# Mutating a minibinder against protein-L-isoaspartate O-methyltransferase

The target is protein-L-isoaspartate O-methyltransferase from Gammaproteobacteria.

Target sequence: MTPRAPLSVRGAQAATHRSPAQRLAEELARQGISHPDVLRVMGQLERHRFVDGAFHERAYEAQSALPIGFAQTISQPAVVALMTQALLDGKRRARVLEVGTGSGYQTAVLAQLCETVFTVERVRALSEQARIRLSSMGLRNVHFGYADGSLGWLPYAPYDGILVTAASAEVPEALLTQLAPHGRLVIPVGAPGQQVLRVVDRRITRYSVQDIAQVSFVPLLGGKV

Starting binder sequence: MKFKPIKGLTQEQMEALYRELLSFLEGLPKEQRKIVLEAYRHTSPDVYSEEMFEELEKEISKQ

Computed backbone of the complex, before any changes:
């Protein structure tokens, strides 16, 4: 069976193979991801470049979180897609803070969808590896910080969006105060086995809150290492 | 040590993952270790086997 090509007519000699990233994007769409730019970016980004070679065969499994060293993991592609879609809310976000750079995969997705990405990582080696990796891919709109991300990143605040890739017992106050007017925070909150993906929207005089999914993340830890 | 095979990993790699997570847990305050280990059990069940989690839990309980 020849895969259906999007919006084009093909002759018999046209390539019909889809890359692992393209197949991942198709699976994410089947799972309910609807943002066309999120699907496009994740269908092009070579996720295997963000994990050790031992995990290359598993890199494009929609529900696999994989080790990246320092007892940290790269989030499931499905979770990356869900959080990015939720953060965007059908809008363009100019200035976005990511708390937890990790491998840089979520960072690379954001960098292709937002004007400027600010990303902080508490583990120096991970921060440096991600910076080098993303630079080699030609992503120039990313500012890397080696910092305790539970405090946000104050010198560059405010942010139109904040995305946190580790779970907190409650929403850190520092992150709320660093949201721009009408900005959005996406953060896992709760105890292990009982976490929800929380969306906090800054309004003119208050914040509105909605919980949009059950999730599982490692803890948001303070300090630097 | 000998863990049941995980797809795509050698015994040496599995032992390295175990030691890495154990070292990380041992760096946490004692009262946080079980809660954080439980978070990993929910986050990464396809990378760390239940056997590995059982051994980690045993080790952090000794301390």
């Amino acid at each position: 069976m020849t895969p259906r090509a999007p919006l084009s007519v093909r002759g018999a000699q046209a390539a019909t193979h889809r890359s692992p990233a393209q197949r991942l994007a198709e699976e994410l769409a089947r799972q309910g991801i609807s943002h066309p730019d999120v699907l496009r970016v994740m269908g092009q980004l070579e996720r295997h470049r963000f994990v050790d070679g031992a995990f290359h065969e598993r890199a494009y499994e929609a529900q696999s979180a994989l080790p990246i060293g320092f007892a940290q993991t790269i989030s499931q592609p499905a979770v990356v897609a869900l959080m990015t879609q939720a953060l965007l809310d059908g809008k363009r976000r100019a200035r976005v803070l990511e708390v937890g750079t990790g491998s840089g995969y979520q960072t690379a997705v954001l960098a292709q969808l937002c004007e400027t990405v600010f990303t902080v990582e508490r583990v120096r080696a991970l921060s440096e590896q991600a910076r080098i990796r993303l630079s080699s891919m030609g992503l120039r709109n990313v500012h890397f910080g080696y910092a305790d991300g539970s405090l946000g990143w104050l010198p560059y605040a405010p942010y139109d969006g904040i995305l946190v890739t580790a779970a907190s017992a409650e929403v850190p106050e520092a992150l709320l105060t660093q949201l721009a007017p009408h900005g959005r925070l996406v953060i896992p909150v709760g105890a292990p086995g009982q976490q929800v993906l929380r969306v906090v929207d800054r309004r003119i005089t208050r914040y509105s809150v909605q919980d949009i999914a059950q999730v599982s993340f490692v803890p948001l830890l303070g300090g630097k290492v | 040590m000998k863990f049941k095979p995980i797809k795509g990993l050698t015994q040496e790699q599995m032992e390295a993952l175990y030691r890495e997570l154990l070292s990380f847990l041992e760096g946490l305050p004692k009262e946080q270790r079980k809660i954080v280990l439980e978070a990993y059990r929910h986050t990464s069940p396809d990378v760390y086997s239940e056997e590995m989690f059982e051994e980690l839990e045993k080790e952090i309980s000794k301390q």

All structures and binding effects described here are computed predictions, not measurements.

1. Can I order the binder mutation E20->K without worrying about losing binding relative to the parent, the best design so far? Prediction: No, binding likely drops sharply. In the starting binder, E20 on helix 1 lies against target G69, F70 and A71, hydrogen-bonding to the backbone of the last two. Lysine cannot accept such bonds, which may explain why the mutant cannot be placed reliably on the target.

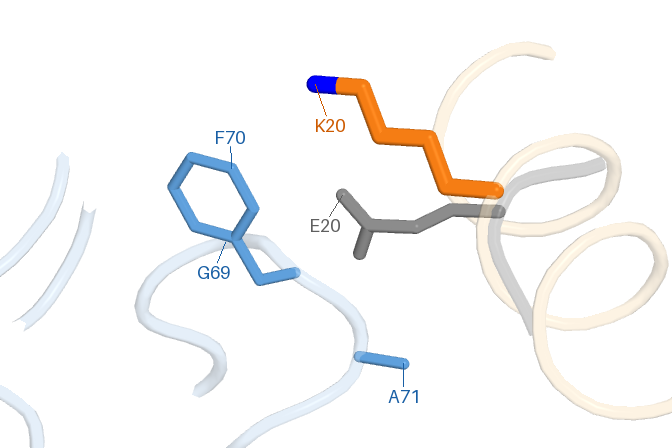
E20->K beside target G69, F70 and A71, with the old side chain gray, the new one orange and target residues blue. Only one of the repeated predictions is pictured each time, with dashes for its possible hydrogen bonds; the text follows the consensus of the predictions, so the two can differ.

2. Sort Y40->F into one of three bins: stronger binder, weaker binder, or no change. Prediction: Weaker binder. The helix 2 ring still meets target A71 and V218, but without its hydroxyl it cannot hydrogen-bond to the A71 backbone. That loss probably outweighs a new contact between binder V47 and target F55.

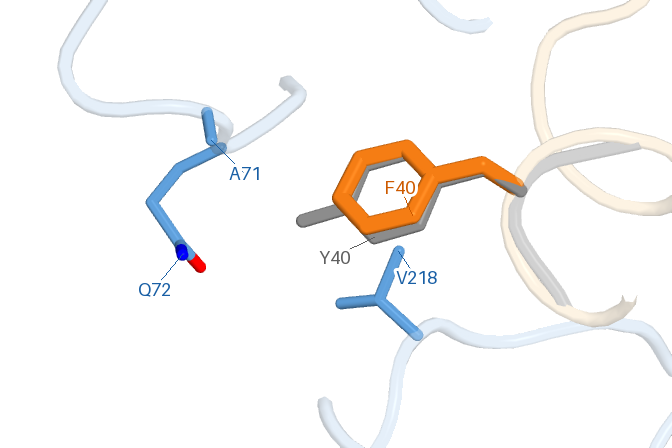
Y40->F with target A71, Q72 and V218.

3. Would you expect I35->E to help this binder engage the target? Prediction: No, engagement seems unaffected. Either side chain at this helix 2 position rests against target P192, and binder T43 adds contacts with target S216 and F217. The site may be exposed enough to accommodate a charge. The parent stays.

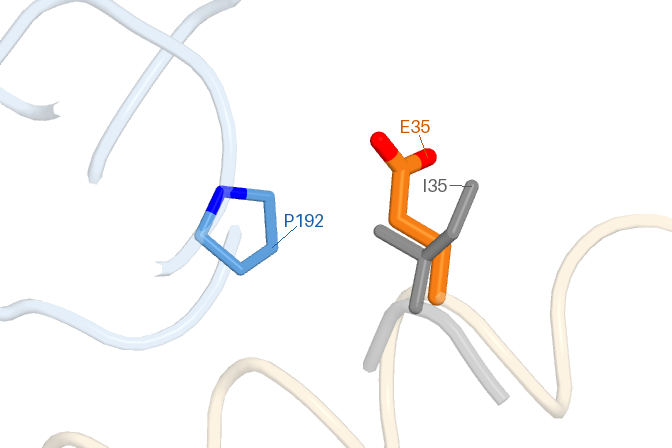
I35->E with target P192.

4. What is the expected binding outcome of A16->R/Y40->F? Prediction: Probably diminished binding. Neither alanine nor arginine at position 16, on helix 1, keeps a lasting hold on the target. F40 again lacks the bond to target A71, and binder E20 lets go of target G69 and F70. The outcome resembles mutant 2, so arginine offers no evident rescue.

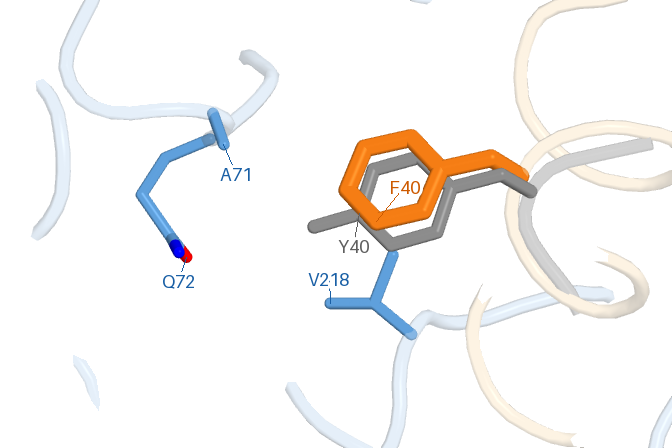
Y40->F with target A71, Q72 and V218.

5. How would E38->M/V47->N change the interaction with the target? Prediction: It would weaken it greatly. M38 on helix 2 keeps glutamate's contact with target P192. In the binder's loop, N47 stays against target P67 and adds hydrogen bonds to target R58 and the A65 backbone. These gains do not explain the decline, and neither mutation can be singled out.

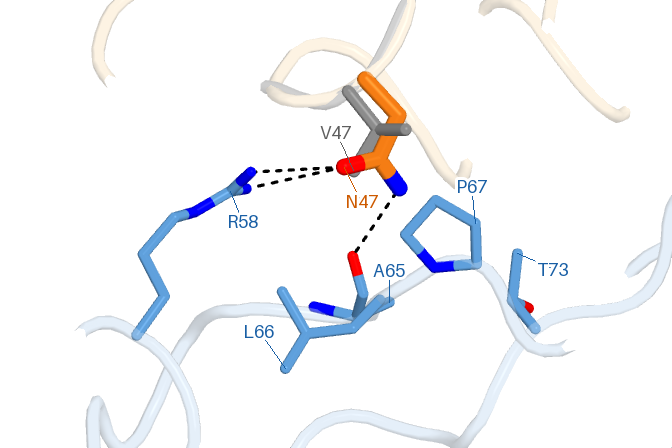
V47->N with target R58, A65, L66, P67 and T73.

6. Can I order E20->I without risking binding? Prediction: No, binding likely falls steeply. As with lysine, the model finds no trustworthy bound arrangement. Isoleucine is uncharged, so positive charge alone cannot account for both results. Both replacements remove a carboxylate that appears to suit the backbone of target F70 and A71.

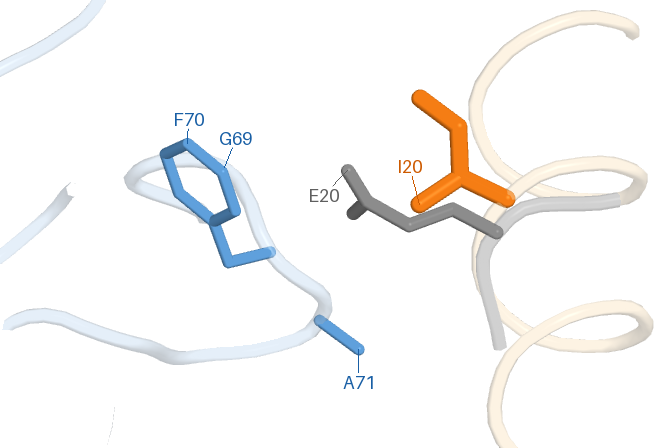
E20->I with target G69, F70 and A71.

7. Is L17->M/T43->N a stronger binder, a weaker binder, or no change? Prediction: Weaker binder. On helix 1, L17 sits against target P67, whereas M17 only grazes P67 and F55. On helix 2, N43 retains threonine's contact with target V218 and adds hydrogen bonds to target T73 and the S216 backbone. Looser nonpolar packing may outweigh those bonds, but the two mutations are not tested separately.

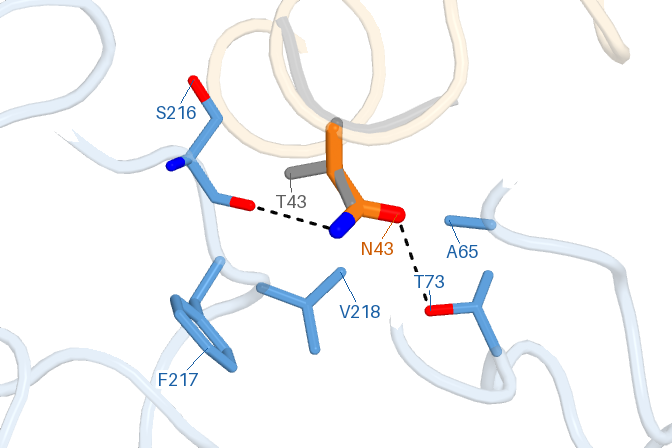
T43->N with target A65, T73, S216, F217 and V218.

8. Would you expect L21->N/E38->D to help engagement? Prediction: No, it should hinder engagement severely. L21 on helix 1 only brushes target A71, while N21 hydrogen-bonds to its backbone. However, binder E20 loses both its bonds to the target backbone, and the shorter D38 no longer holds target P192. The new bond may simply displace older ones, although either mutation could drive the decline.

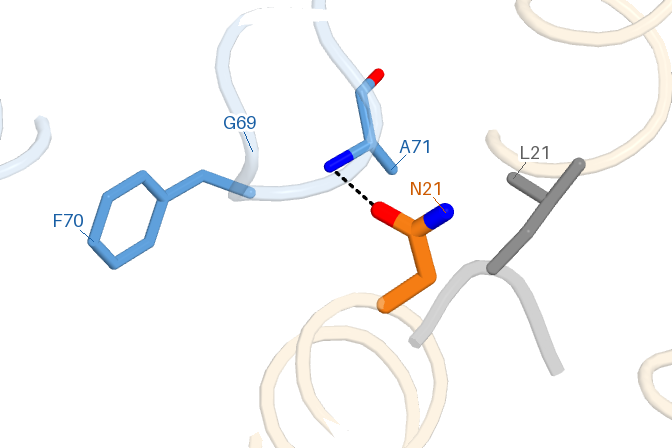
L21->N with target G69, F70 and A71.

9. What is the expected binding outcome of L21->Q? Prediction: Probably much diminished binding. Glutamine skims target A71 just as leucine does, and binder T43 loses target V218. So small a change in contacts hardly explains the result. Since both mutants with an amide here fare badly, leucine may help hold the binder's own helices together.

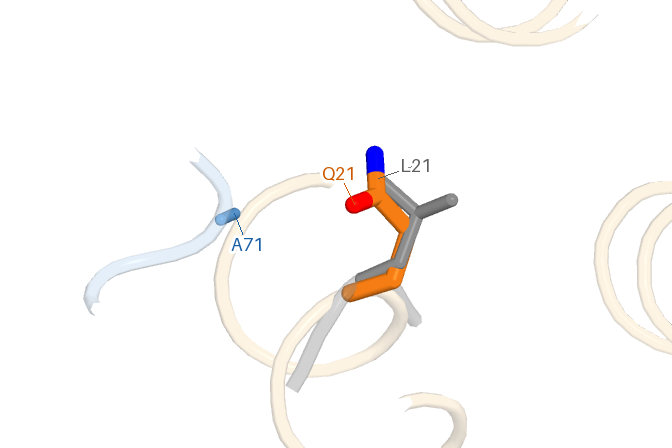
L21->Q with target A71.

10. How would Y40->F/S44->L change the interaction? Prediction: It would strengthen it. In the loop after helix 2, S44 has only slight contact with target T73, while L44 nestles against target A65, L66, P67 and T73. This largely nonpolar patch suits leucine. F40 still gives up the hydrogen bond to target A71, and binder E20 also loses A71. Because Y40->F alone is unfavorable, the gain points to L44. This mutant becomes the parent, with both mutations carried forward.

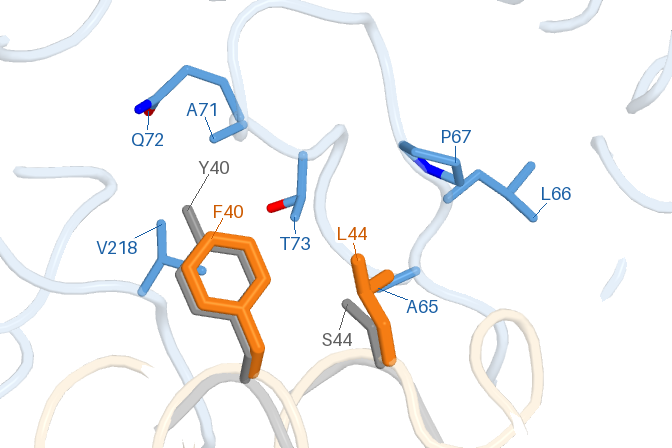
Y40->F/S44->L with target A65, L66, P67, A71, Q72, T73 and V218.

11. Can I order L9->K/E20->K without worrying about losing binding? Prediction: No, binding likely drops sharply. K9, in the loop before helix 1, keeps leucine's contact with target F55 but brings positive charge near target R58. K20 loses glutamate's hold on target G69 and F70, and the salt bridge from binder K7 to target E61 disappears. Repulsion may contribute, but E20->K is already damaging alone in mutant 1.

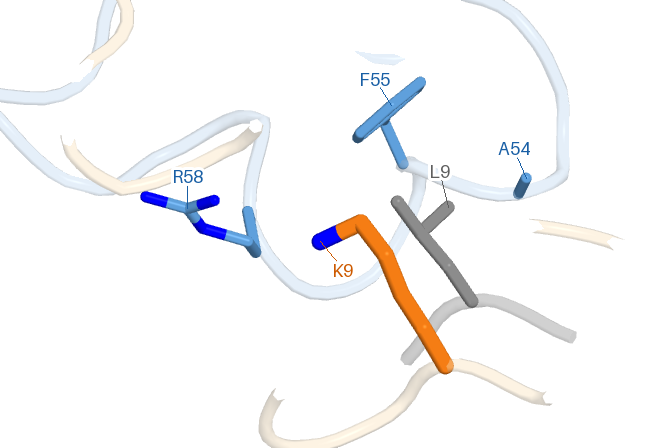
L9->K with target A54, F55 and R58.

12. Sort L9->Y/A39->E into stronger binder, weaker binder, or no change. Prediction: A much weaker binder. No dependable complex emerges, so the new contacts are unknown. In the parent, L9 meets target F55, and A39 on helix 2 fits against target P192 and P219. A larger, charged residue could crowd those prolines, but the tyrosine might also be responsible.

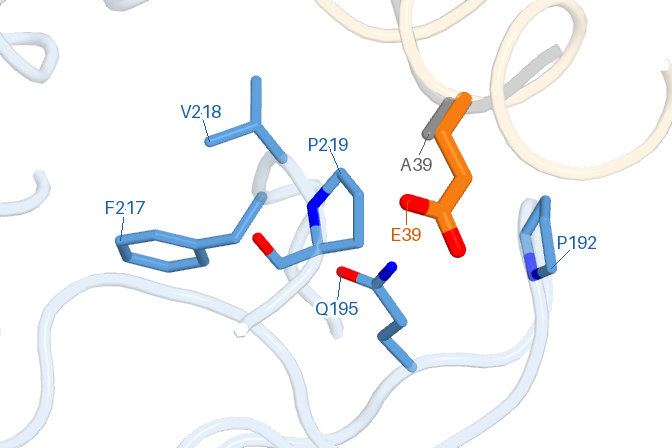
A39->E with target P192, Q195, F217, V218 and P219.

13. Would you expect I35->F/F40->Q to help engagement? Prediction: No, engagement seems about the same. F35 extends isoleucine's contact with target P192 to include P219. Q40 trades the ring's packing against target A71 and V218 for a hydrogen bond to the A71 backbone, while binder F24 loses target L221. Gains and losses may cancel, and the parent stays.

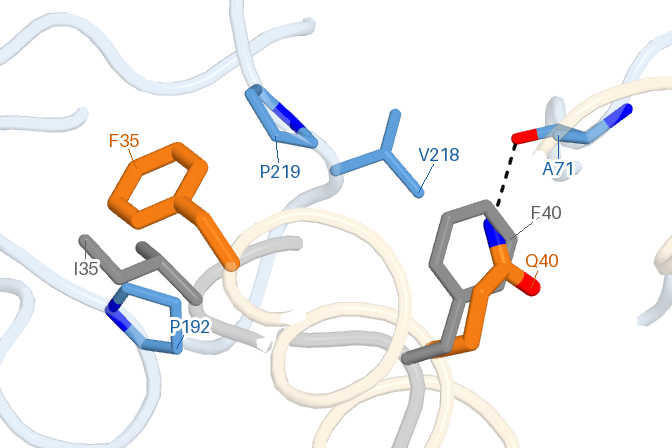
I35->F/F40->Q with target A71, P192, V218 and P219.

14. What is the expected binding outcome of L9->A? Prediction: Probably diminished binding. Leucine reaches the aromatic ring of target F55, whereas alanine manages only a glancing contact with target A54. This single mutation suggests that the loop needs enough nonpolar bulk to cover F55.

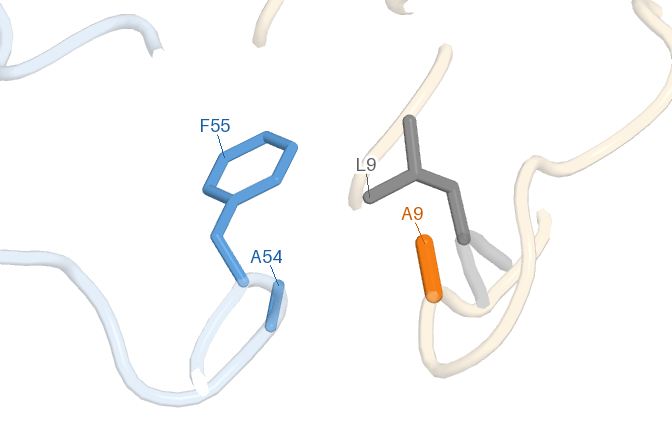
L9->A with target A54 and F55.

15. How would F40->E/L44->V change the interaction? Prediction: It would weaken it greatly. E40 keeps target A71 but loses V218, and the shorter V44 keeps target A65, L66 and T73 but loses P67. Binder E20 also loses its bond to target F70. Reduced packing and a charge beside nonpolar surface are both plausible causes, and this pair cannot distinguish them.

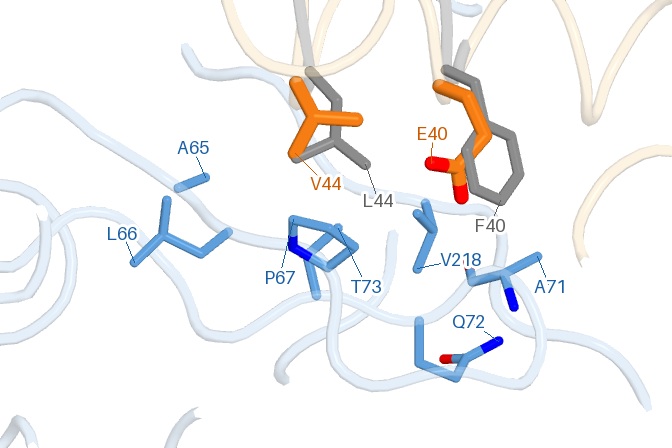
F40->E/L44->V with target A65, L66, P67, A71, Q72, T73 and V218.

16. Can I order F24->G without worrying about losing binding? Prediction: Yes, binding should improve. F24 on helix 1 contacts target A71 and L221, while glycine only skims target F70 and A71. Binder Q32 takes over L221, binder L21 settles against A71, and binder L17 shifts from target P67 to F55. The K7 salt bridge and E20's bond to target F70 are lost. Removing the ring may let the helices seat better, though the contacts do not clearly explain the gain. This mutant becomes the parent.

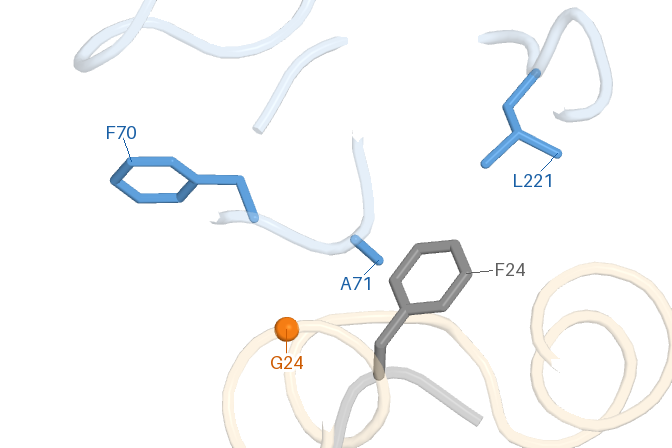
F24->G with target F70, A71 and L221.

The best design overall carries F24->G/Y40->F/S44->L. It has a confidently modelled interface and is predicted to bind far better than the starting binder.

Final binder sequence: MKFKPIKGLTQEQMEALYRELLSGLEGLPKEQRKIVLEAFRHTLPDVYSEEMFEELEKEISKQ

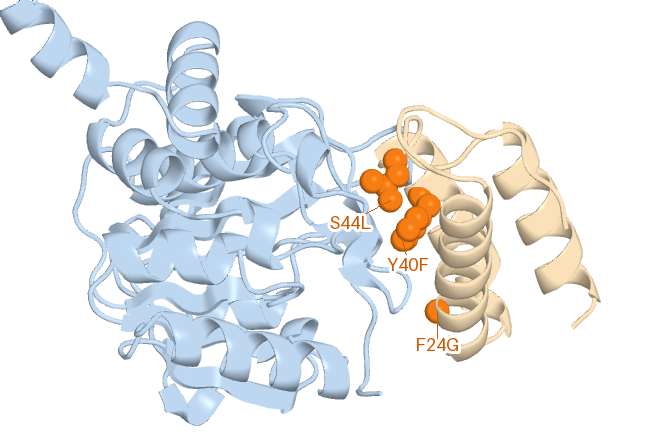
The final complex, with the target pale blue, the binder pale orange and side chains that differ from the start as orange spheres.

The predictions favor a binder that covers the target's nonpolar patches. The clearest case is leucine at binder position 44, against target A65, L66, P67 and T73. Binder L9, L17 and V47 cover target F55, with L9 preferred to alanine. Along helix 2, binder I35, V36, E38, A39 and H42 line the target surface around P192 and P219. Position 35 appears permissive, while keeping 39 small is the cautious choice. Position 40 faces target A71 and V218, where tyrosine is favored over phenylalanine in the starting binder. Tyrosine alongside L44 remains untested.

On helix 1, the predictions favor leucine at 21, glycine over phenylalanine at 24, and glutamate at 20, even though its hydrogen bonds to the target are absent from the final model. They argue against lysine or isoleucine at 20 and amides at 21. More tentatively, since the evidence comes from paired mutations, they discourage glutamate at 39 or 40 and positive charge near target R58. Adding hydrogen bonds is no guarantee of progress: the mutants that introduce them through asparagine at 21, 43 or 47 are all predicted to bind less well.